# An antibody Fv against a DUF5655 domain-containing protein

Target, a DUF5655 domain-containing protein from Hymenobacteraceae: MWTCPTCAQEFLRTNQTHSCLDKTEEDFLRGKSEVTVGLYRHFLEQYRTIGEFRVHPAKTMISLAKNTRFCSVHQLGRNFIDVCLPLNKVYDNTLCFHKIGHVGDQDINHYVRIYDKEDLNEEVLHYMKMAYDADALKGKSRS

Starting Fv, with heavy and light chains each numbered sequentially: VH: EVTLKESGPALVKPTQTLTLTCTFSGFSSSPYSTLDGWIRQPPGKALEWLANIRKDGRKLYNPSLKNRLTISKDTSKNQVVLTMTNMDPVDTATYYCARSDGKFFGVWGQGTMVTVSS VL: DIQMTQSPSSLSASVGDRVTITCLASEDIGINLAWYQQKPGKAPKLLIYAISNLQSGVPSRFSGSGSGTDYTLTISSLQPEDFATYYCQQLDIRRSTFGGGTKVEIK

Predicted starting complex, target first:
């Protein structure tokens, strides 16, 4: 058992690599409306129907990861959440993305803004699965 | 190719309920892109969105008209139906149905003129 | 509840002119913007979707740009068939709002 002298987080290995500036999940949710927190938890529940993953709250956003990050909760708004799905091409022929951030030639960030639980519909779940499955392939390639 | 045709009455009396039917021919190739909507345009005025219905059955309404509107679909007949209650002369307009194939409203009907008068 | 403010409401131009029409959203609408052309007695026709993508069959003199709340339709060299009314539209899985329209008339 090793305790980081800077952040007091506990790890199994001495000098375990980590970010001391990472927040907790509670830090992100503190002060948010019941609507926003409910949407966030519902989003996580829906992703659990797709597969296993870890929740990794970072400095500025909450990441979801299995082999690598396949999704992030970009914003916890007043009555909505924004989630980011990195995908392998631009999907601008659909209505479910609020924003598409072109970032080079590998992954393209697609943002879904969710105001109601029903906004996590068949189409959005399809893209959530696509992002998740792309990460699973990366794990196979590294093995 | 998808084509759309509106049908319904040309004349409606005030307070009556308007029922419009949009009949679709053909199918979209996109599994998630079918969003069907109703839009109206009073003579000489701007387009006004009324309602949408998605492939999964979720219904969306213009908030200012929400209490007067009902949208439904019958997939066996390839039809989308709009009902608007308590019609008034200010509701006189051309009513269009339209379909999104993921590229906003790319396919429109010809429109049907509905006049509301006593 | 999104408001789309389109300007100008009308303009006069000559064949060959560069025409610019603006649409201002009351909040950030991202890529959820389209432009339509409507000629008298006809249904609207989709010109541009997702800010800047030309619909099939639309001439390259039409272009769209913008982000956040400010969006622009440009006709680089106006042709006789371009005299029409133009509408912007915000559309996503939750809401839709049309702008008030811009009538482009021959000078």
């Amino acid at each position: 058992m090793w305790t980081c002298p800077t952040c007091a987080q506990e790890f199994l290995r001495t000098n375990q690599t980590h970010s001391c500036l990472d927040k907790t999940e509670e830090d992100f949710l503190r002060g948010k409306s019941e609507v926003t927190v409910g949407l966030y938890r519902h989003f996580l529940e829906q992703y659990r129907t797709i597969g296993e993953f870890r929740v990794h709250p970072a400095k500025t956003m909450i990441s979801l990861a299995k082999n690598t990050r396949f999704c992030s909760v970009h914003q916890l708004g007043r009555n909505f959440i924004d989630v980011c799905l990195p995908l392998n091409k631009v999907y601008d022929n659909t209505l479910c993305f609020h924003k598409i951030g072109h970032v080079g030639d590998q992954d393209i960030n697609h943002y879904v803004r969710i105001y109601d639980k029903e906004d996590l519909n068949e189409e959005v779940l399809h893209y959530m699965k696509m992002a998740y499955d792309a990460d699973a392939l990366k794990g196979k390639s590294r093995s | 190719e998808v084509t759309l045709k509106e049908s319904g009455p040309a004349l409606v009396k005030p307070t009556q309920t308007l029922t419009l039917t949009c009949t679709f021919s053909g199918f979209s190739s996109s599994p998630y892109s079918t969003l069907d909507g109703w839009i109206r345009q009073p003579p000489g005025k701007a387009l006004e969105w009324l309602a949408n219905i998605r492939k999964d059955g979720r219904k969306l309404y213009n908030p200012s008209l929400k209490n007067r509107l009902t949208i439904s679909k019958d997939t066996s007949k390839n039809q989308v139906v709009l009902t608007m209650t308590n019609m008034d002369p200010v509701d006189t307009a051309t009513y269009y149905c339209a379909r999104s194939d993921g590229k906003f409203f790319g396919v429109w009907g010809q429109g049907t003129m509905v006049t509301v008068s006593s | 509840d999104i408001q789309m403010t389109q300007s100008p409401s009308s303009l006069s131009a000559s064949v060959g002119d560069r025409v610019t029409i603006t649409c201002l959203a009351s909040e950030d609408i991202g890529i959820n913007l389209a432009w339509y052309q409507q000629k008298p007695g006809k249904a609207p026709k989709l010109l541009i979707y997702a800010i800047s993508n030309l619909q099939s069959g639309v001439p390259s003199r039409f272009s769209g740009s913008g982000s956040g709340t400010d969006y622009t339709l440009t006709i680089s060299s106006l042709q006789p068939e371009d005299f029409a009314t133009y509408y912007c539209q915000q559309l996503d899985i939750r809401r839709s709002t049309f702008g008030g329209g811009t009538k482009v008339e021959i000078k």

Every structure and binding outcome here is computed rather than measured.

## CDR-H2 and CDR-L1

Does heavy Arg54Leu raise, lower or preserve predicted binding?

It raises it greatly, and the change is carried forward. In CDR-H2, arginine only grazes target Glu118 and Asn121, and leucine makes no lasting contact. Elsewhere, heavy Asp101 gains a backbone hydrogen bond to target Asn93 and heavy Lys103 meets target Leu95, although heavy Arg58 loses its salt bridge to target Asp116. Removing arginine may let the loops settle better.

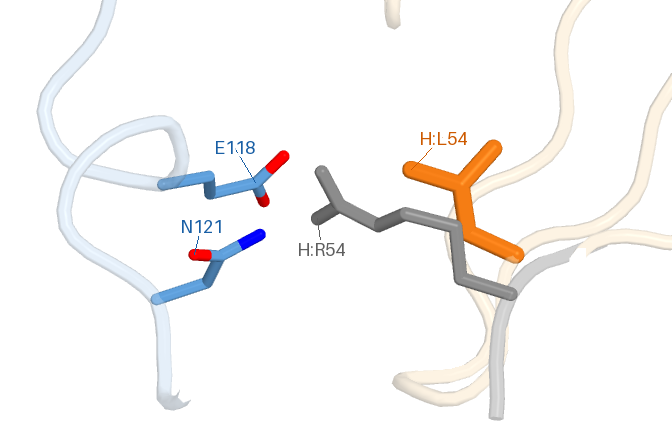
Heavy Arg54Leu, with the old side chain gray, the new one orange, and target Glu118 and Asn121 blue. Here and below, any dashes link polar atoms that lie close in one sampled model; a bond that most other predictions lack is treated as absent in the text.

Does light Asn32His bring stronger predicted binding than the best design so far?

No, modelled binding weakens sharply. This CDR-L1 asparagine rests against target His98, whereas histidine touches target Leu95 and hydrogen-bonds to the backbone of target Phe97. Heavy-chain contacts with target Asn93, Thr94 and Glu118 also disappear, suggesting that the ring disturbs the wider fit.

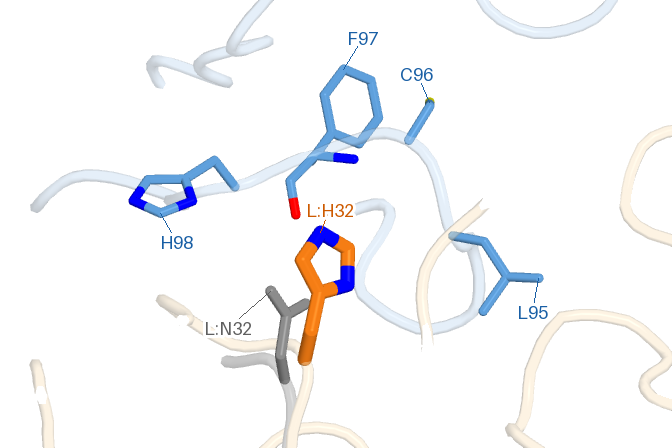
Light Asn32His with target Leu95, Phe97 and His98.

What happens to predicted binding with light Ile31Leu?

It is roughly unchanged, so isoleucine stays. Both residues form a backbone-to-backbone hydrogen bond with target His98 and lie against target His98 and Ile100. Leucine trades target Asp92 and Phe97 for Lys99, apparently an even exchange between similar hydrophobic side chains.

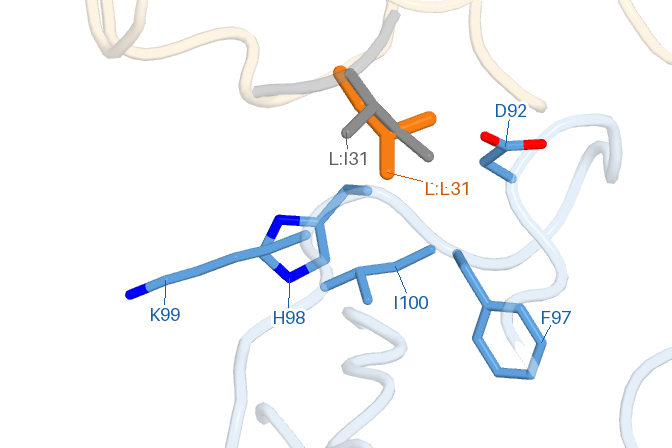
Light Ile31Leu with target Asp92 and Phe97 through Ile100.

## CDR-L3

What consequence does light Arg94Asn have for predicted binding?

It becomes much weaker. Arginine lies against target Tyr115 and forms a salt bridge with target Asp119, while the shorter, neutral asparagine hardly reaches either. Light Asn32 also loses contact with target His98. Lost reach, and perhaps lost charge, could explain the drop.

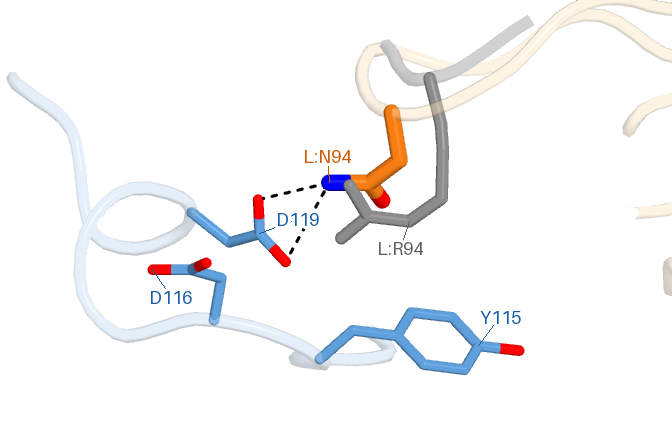
Light Arg94Asn with target Tyr115, Asp116 and Asp119.

Is light Ile93Met expected to raise, lower or preserve binding?

It raises predicted binding and joins heavy Leu54 in the best design so far. Methionine keeps isoleucine's contacts with target Leu95 and Asp119 and adds target Cys96. Its longer, flexible side chain probably follows this target loop more closely.

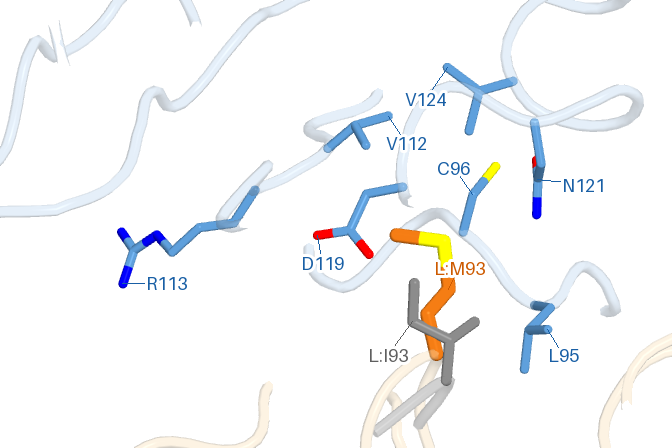
Light Ile93Met with target residues including Leu95, Cys96 and Asp119.

## CDR-H3 and CDR-L1

Does heavy Phe104Trp strengthen predicted binding?

No, it about matches the best design so far, and phenylalanine stays. Either ring at this CDR-H3 position only brushes target Asn93, so extra aromatic surface seems to offer little. Heavy Lys103 loses its hydrogen bond to the backbone of target Phe97 without evident cost.

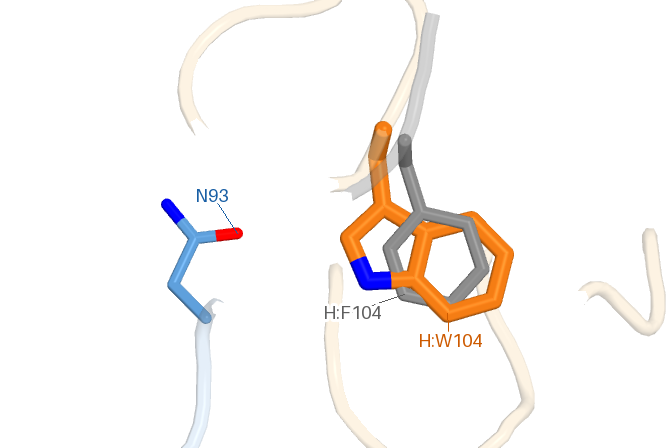
Heavy Phe104Trp with target Asn93.

What happens to modelled binding if we go with light Asn32Trp?

It gets far weaker. Asparagine sits against target His98, but the tryptophan variant cannot be placed reliably, so its contacts are unknown. Crowding by the large ring is plausible, though only a guess.

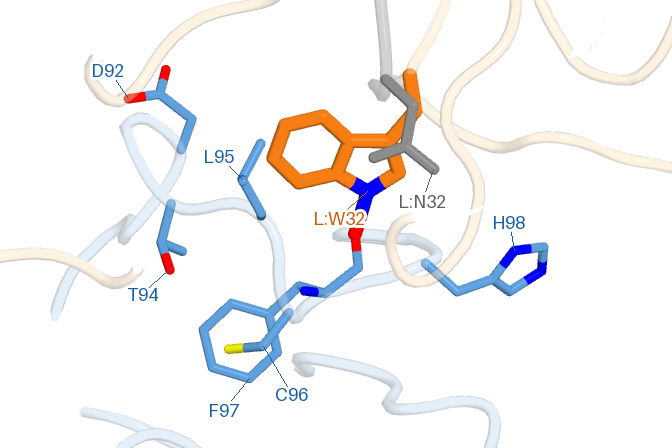
Light Asn32Trp with target Asp92 and Thr94 through His98.

## CDR-H2, CDR-L2 and CDR-L3

What effect does heavy Leu54Thr have on predicted binding?

Essentially none, and leucine stays. In the best design so far, leucine now touches target Leu95, while threonine has no consistent partner. Since that contact appears dispensable, the earlier gain here probably owes more to removing arginine than to adding leucine.

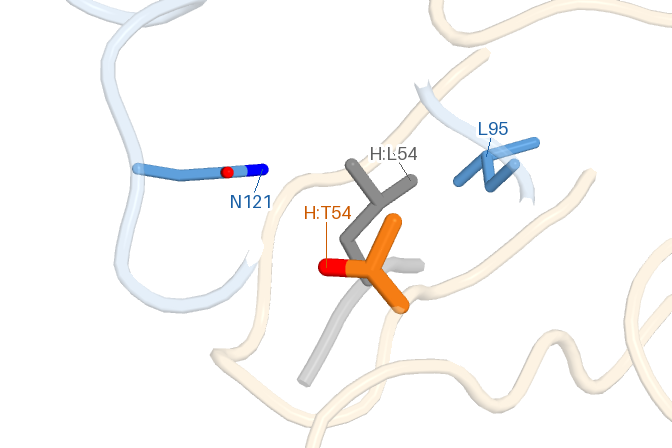
Heavy Leu54Thr with target Leu95 and Asn121.

Does heavy Arg58Gly raise, lower or preserve computed binding?

It lowers it. This CDR-H2 arginine forms salt bridges with target Asp116, Glu118 and Asp119. Glycine has no side chain and keeps none of them, so the loss likely comes from taking a positive partner away from this acidic patch.

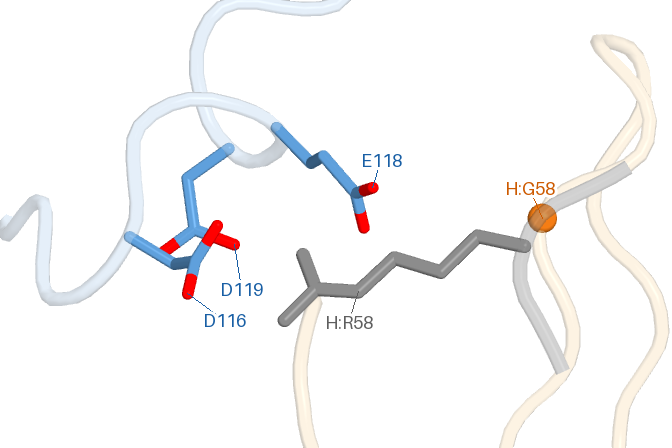
Heavy Arg58Gly with target Asp116, Glu118 and Asp119.

Is light Asn53Gly predicted to bind more strongly than the best design so far?

No, the two are about level, and asparagine stays. Its hydrogen bond from CDR-L2 to target Asp92 vanishes with glycine. That bond may be worth little because water can satisfy the same polar groups.

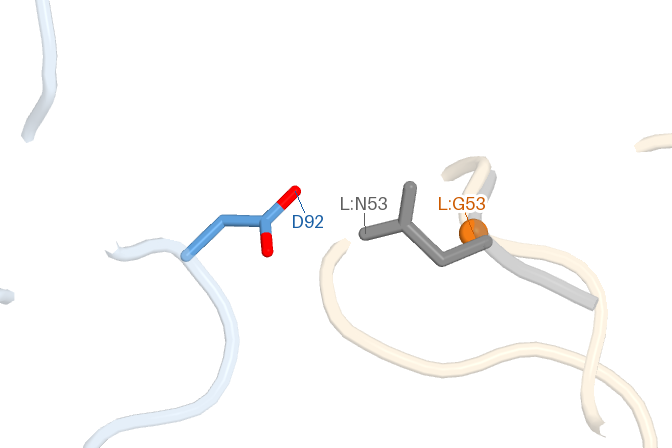
Light Asn53Gly with target Asp92.

What happens to predicted binding with light Arg94Gly?

It falls steeply. Arginine's steady contact in the best design so far is with target Tyr115, and glycine loses it. Light Met93 also leaves target Leu95. Neighboring light Arg95 gains salt bridges to target Asp116 and Asp119, but nearby charge apparently cannot replace the packing of light Arg94. Glycine may also loosen the loop.

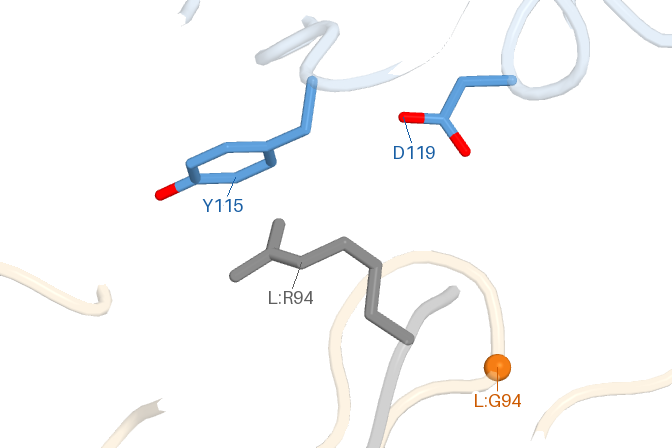
Light Arg94Gly with target Tyr115 and Asp119.

What consequence does heavy Arg58Lys have for modelled binding?

Little or none, so arginine stays. Lysine keeps the salt bridges to target Asp116 and Asp119 while giving up target Glu118. Set beside the glycine variant, this suggests that positive charge matters here more than arginine's particular shape.

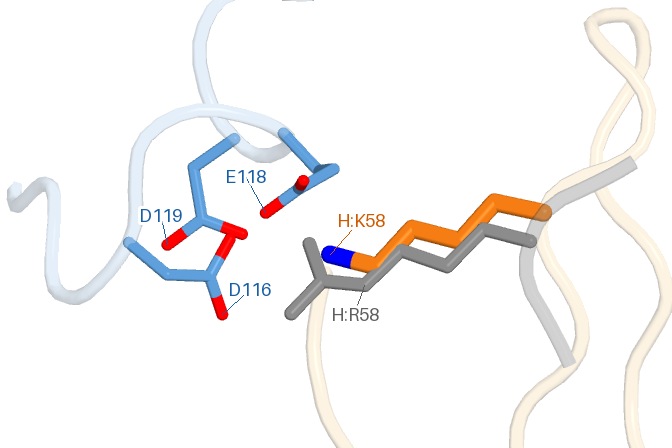
Heavy Arg58Lys with target Asp116, Glu118 and Asp119.

## CDR-L1 and CDR-H1

With light Met93 now present, does light Ile31Leu raise, lower or preserve predicted binding?

It preserves it, and isoleucine again stays. As before, leucine keeps the backbone hydrogen bond with target His98 and the contact with target Ile100, exchanging target Asp92 and Phe97 for Lys99. This target strand seems to accept either shape.

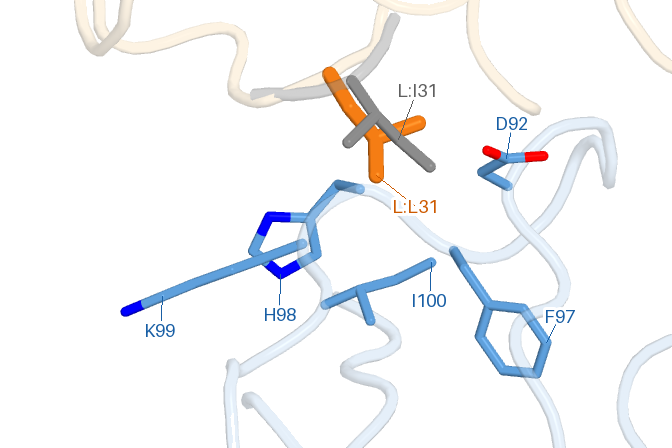
Light Ile31Leu with target Asp92 and Phe97 through Ile100.

Does heavy Ser33Tyr bring about stronger computed binding?

No, it stays about the same, and serine is retained. Neither residue at this CDR-H1 position holds a contact with the target, so the added ring presumably has nothing to engage.

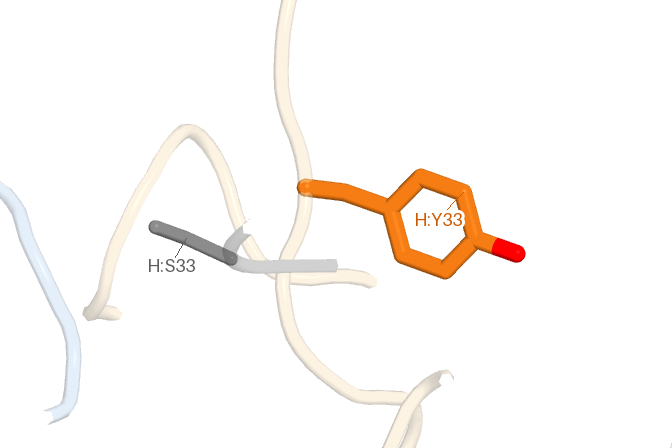
Heavy Ser33Tyr, with the old binder laid onto the new pose and no target residue close enough to draw.

What happens to predicted binding if we go with light Ile31Ser?

It gets weaker. Isoleucine touches target Asp92, Phe97, His98 and Ile100, whereas serine only skims the last and loses the backbone hydrogen bond with target His98. Light Asn32 also leaves that histidine. New contacts from heavy Lys103 to target Asn93 and light Arg94 to target Asp116 do not compensate. Hydrophobic bulk probably holds CDR-L1 against the strand.

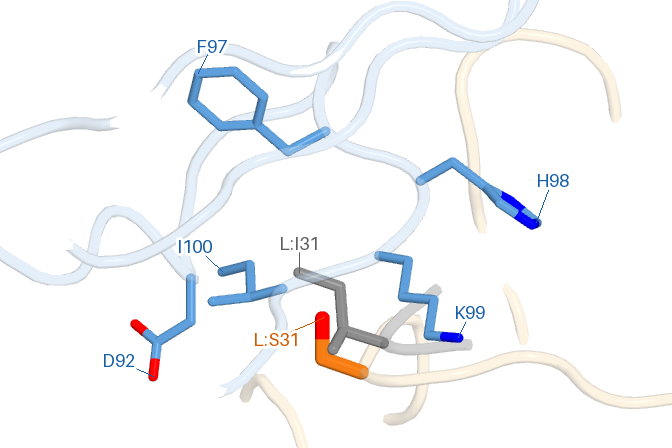
Light Ile31Ser with target Asp92 and Phe97 through Ile100.

What effect does light Asn32Ser have on predicted binding?

It becomes much weaker. Serine gives up asparagine's contact with target His98 and scarcely reaches target Phe97. Heavy Leu54 leaves target Leu95, and CDR-H3 loses its backbone hydrogen bonds to target Asn93 while gaining other contacts along target Asn93 to Leu95. With smaller and larger replacements both faring poorly, asparagine's size and polarity seem closely matched to this site.

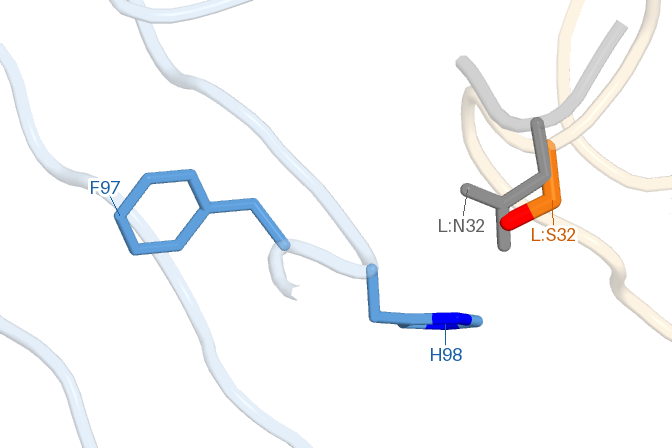
Light Asn32Ser with target Phe97 and His98.

## The whole interface

The best design overall carries heavy Arg54Leu/light Ile93Met. It is predicted to bind far better than the start, and its interface is modelled with confidence.

Its sequence: VH: EVTLKESGPALVKPTQTLTLTCTFSGFSSSPYSTLDGWIRQPPGKALEWLANILKDGRKLYNPSLKNRLTISKDTSKNQVVLTMTNMDPVDTATYYCARSDGKFFGVWGQGTMVTVSS VL: DIQMTQSPSSLSASVGDRVTITCLASEDIGINLAWYQQKPGKAPKLLIYAISNLQSGVPSRFSGSGSGTDYTLTISSLQPEDFATYYCQQLDMRRSTFGGGTKVEIK

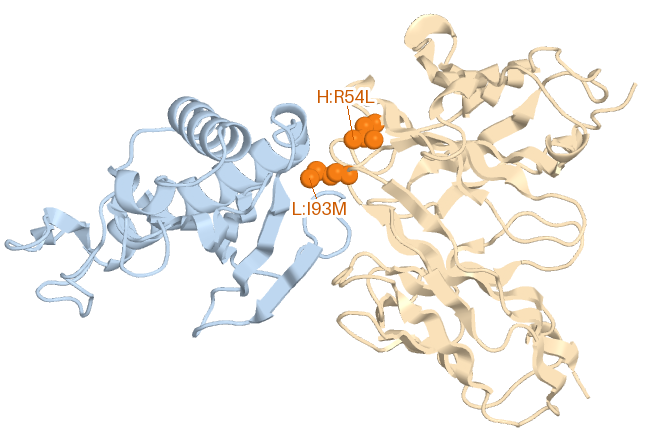
The final complex, with the target pale blue, the binder pale orange and the side chains that differ from the start as orange spheres.

The predictions favor a binder that covers the target's loop around Leu95, the strand from His98 to Ile100, and the acidic patch beside Tyr115. On the light chain, they favor a sizeable hydrophobic residue at 31 (isoleucine or leucine), asparagine at 32, methionine at 93 to reach target Cys96, and arginine at 94 against target Tyr115. On the heavy chain, they favor arginine or lysine at 58 facing the acidic patch, and leucine or threonine at 54. Heavy Asp101 and Lys103 hydrogen-bond to target Asn93, though no variant tests their side chains.

The predictions argue against arginine at heavy 54, glycine at heavy 58, serine at light 31, larger or smaller residues at light 32, and short, neutral residues at light 94. Extra aromatic bulk at heavy 33 or 104 brings no expected benefit, and the hydrogen bond from light Asn53 appears optional.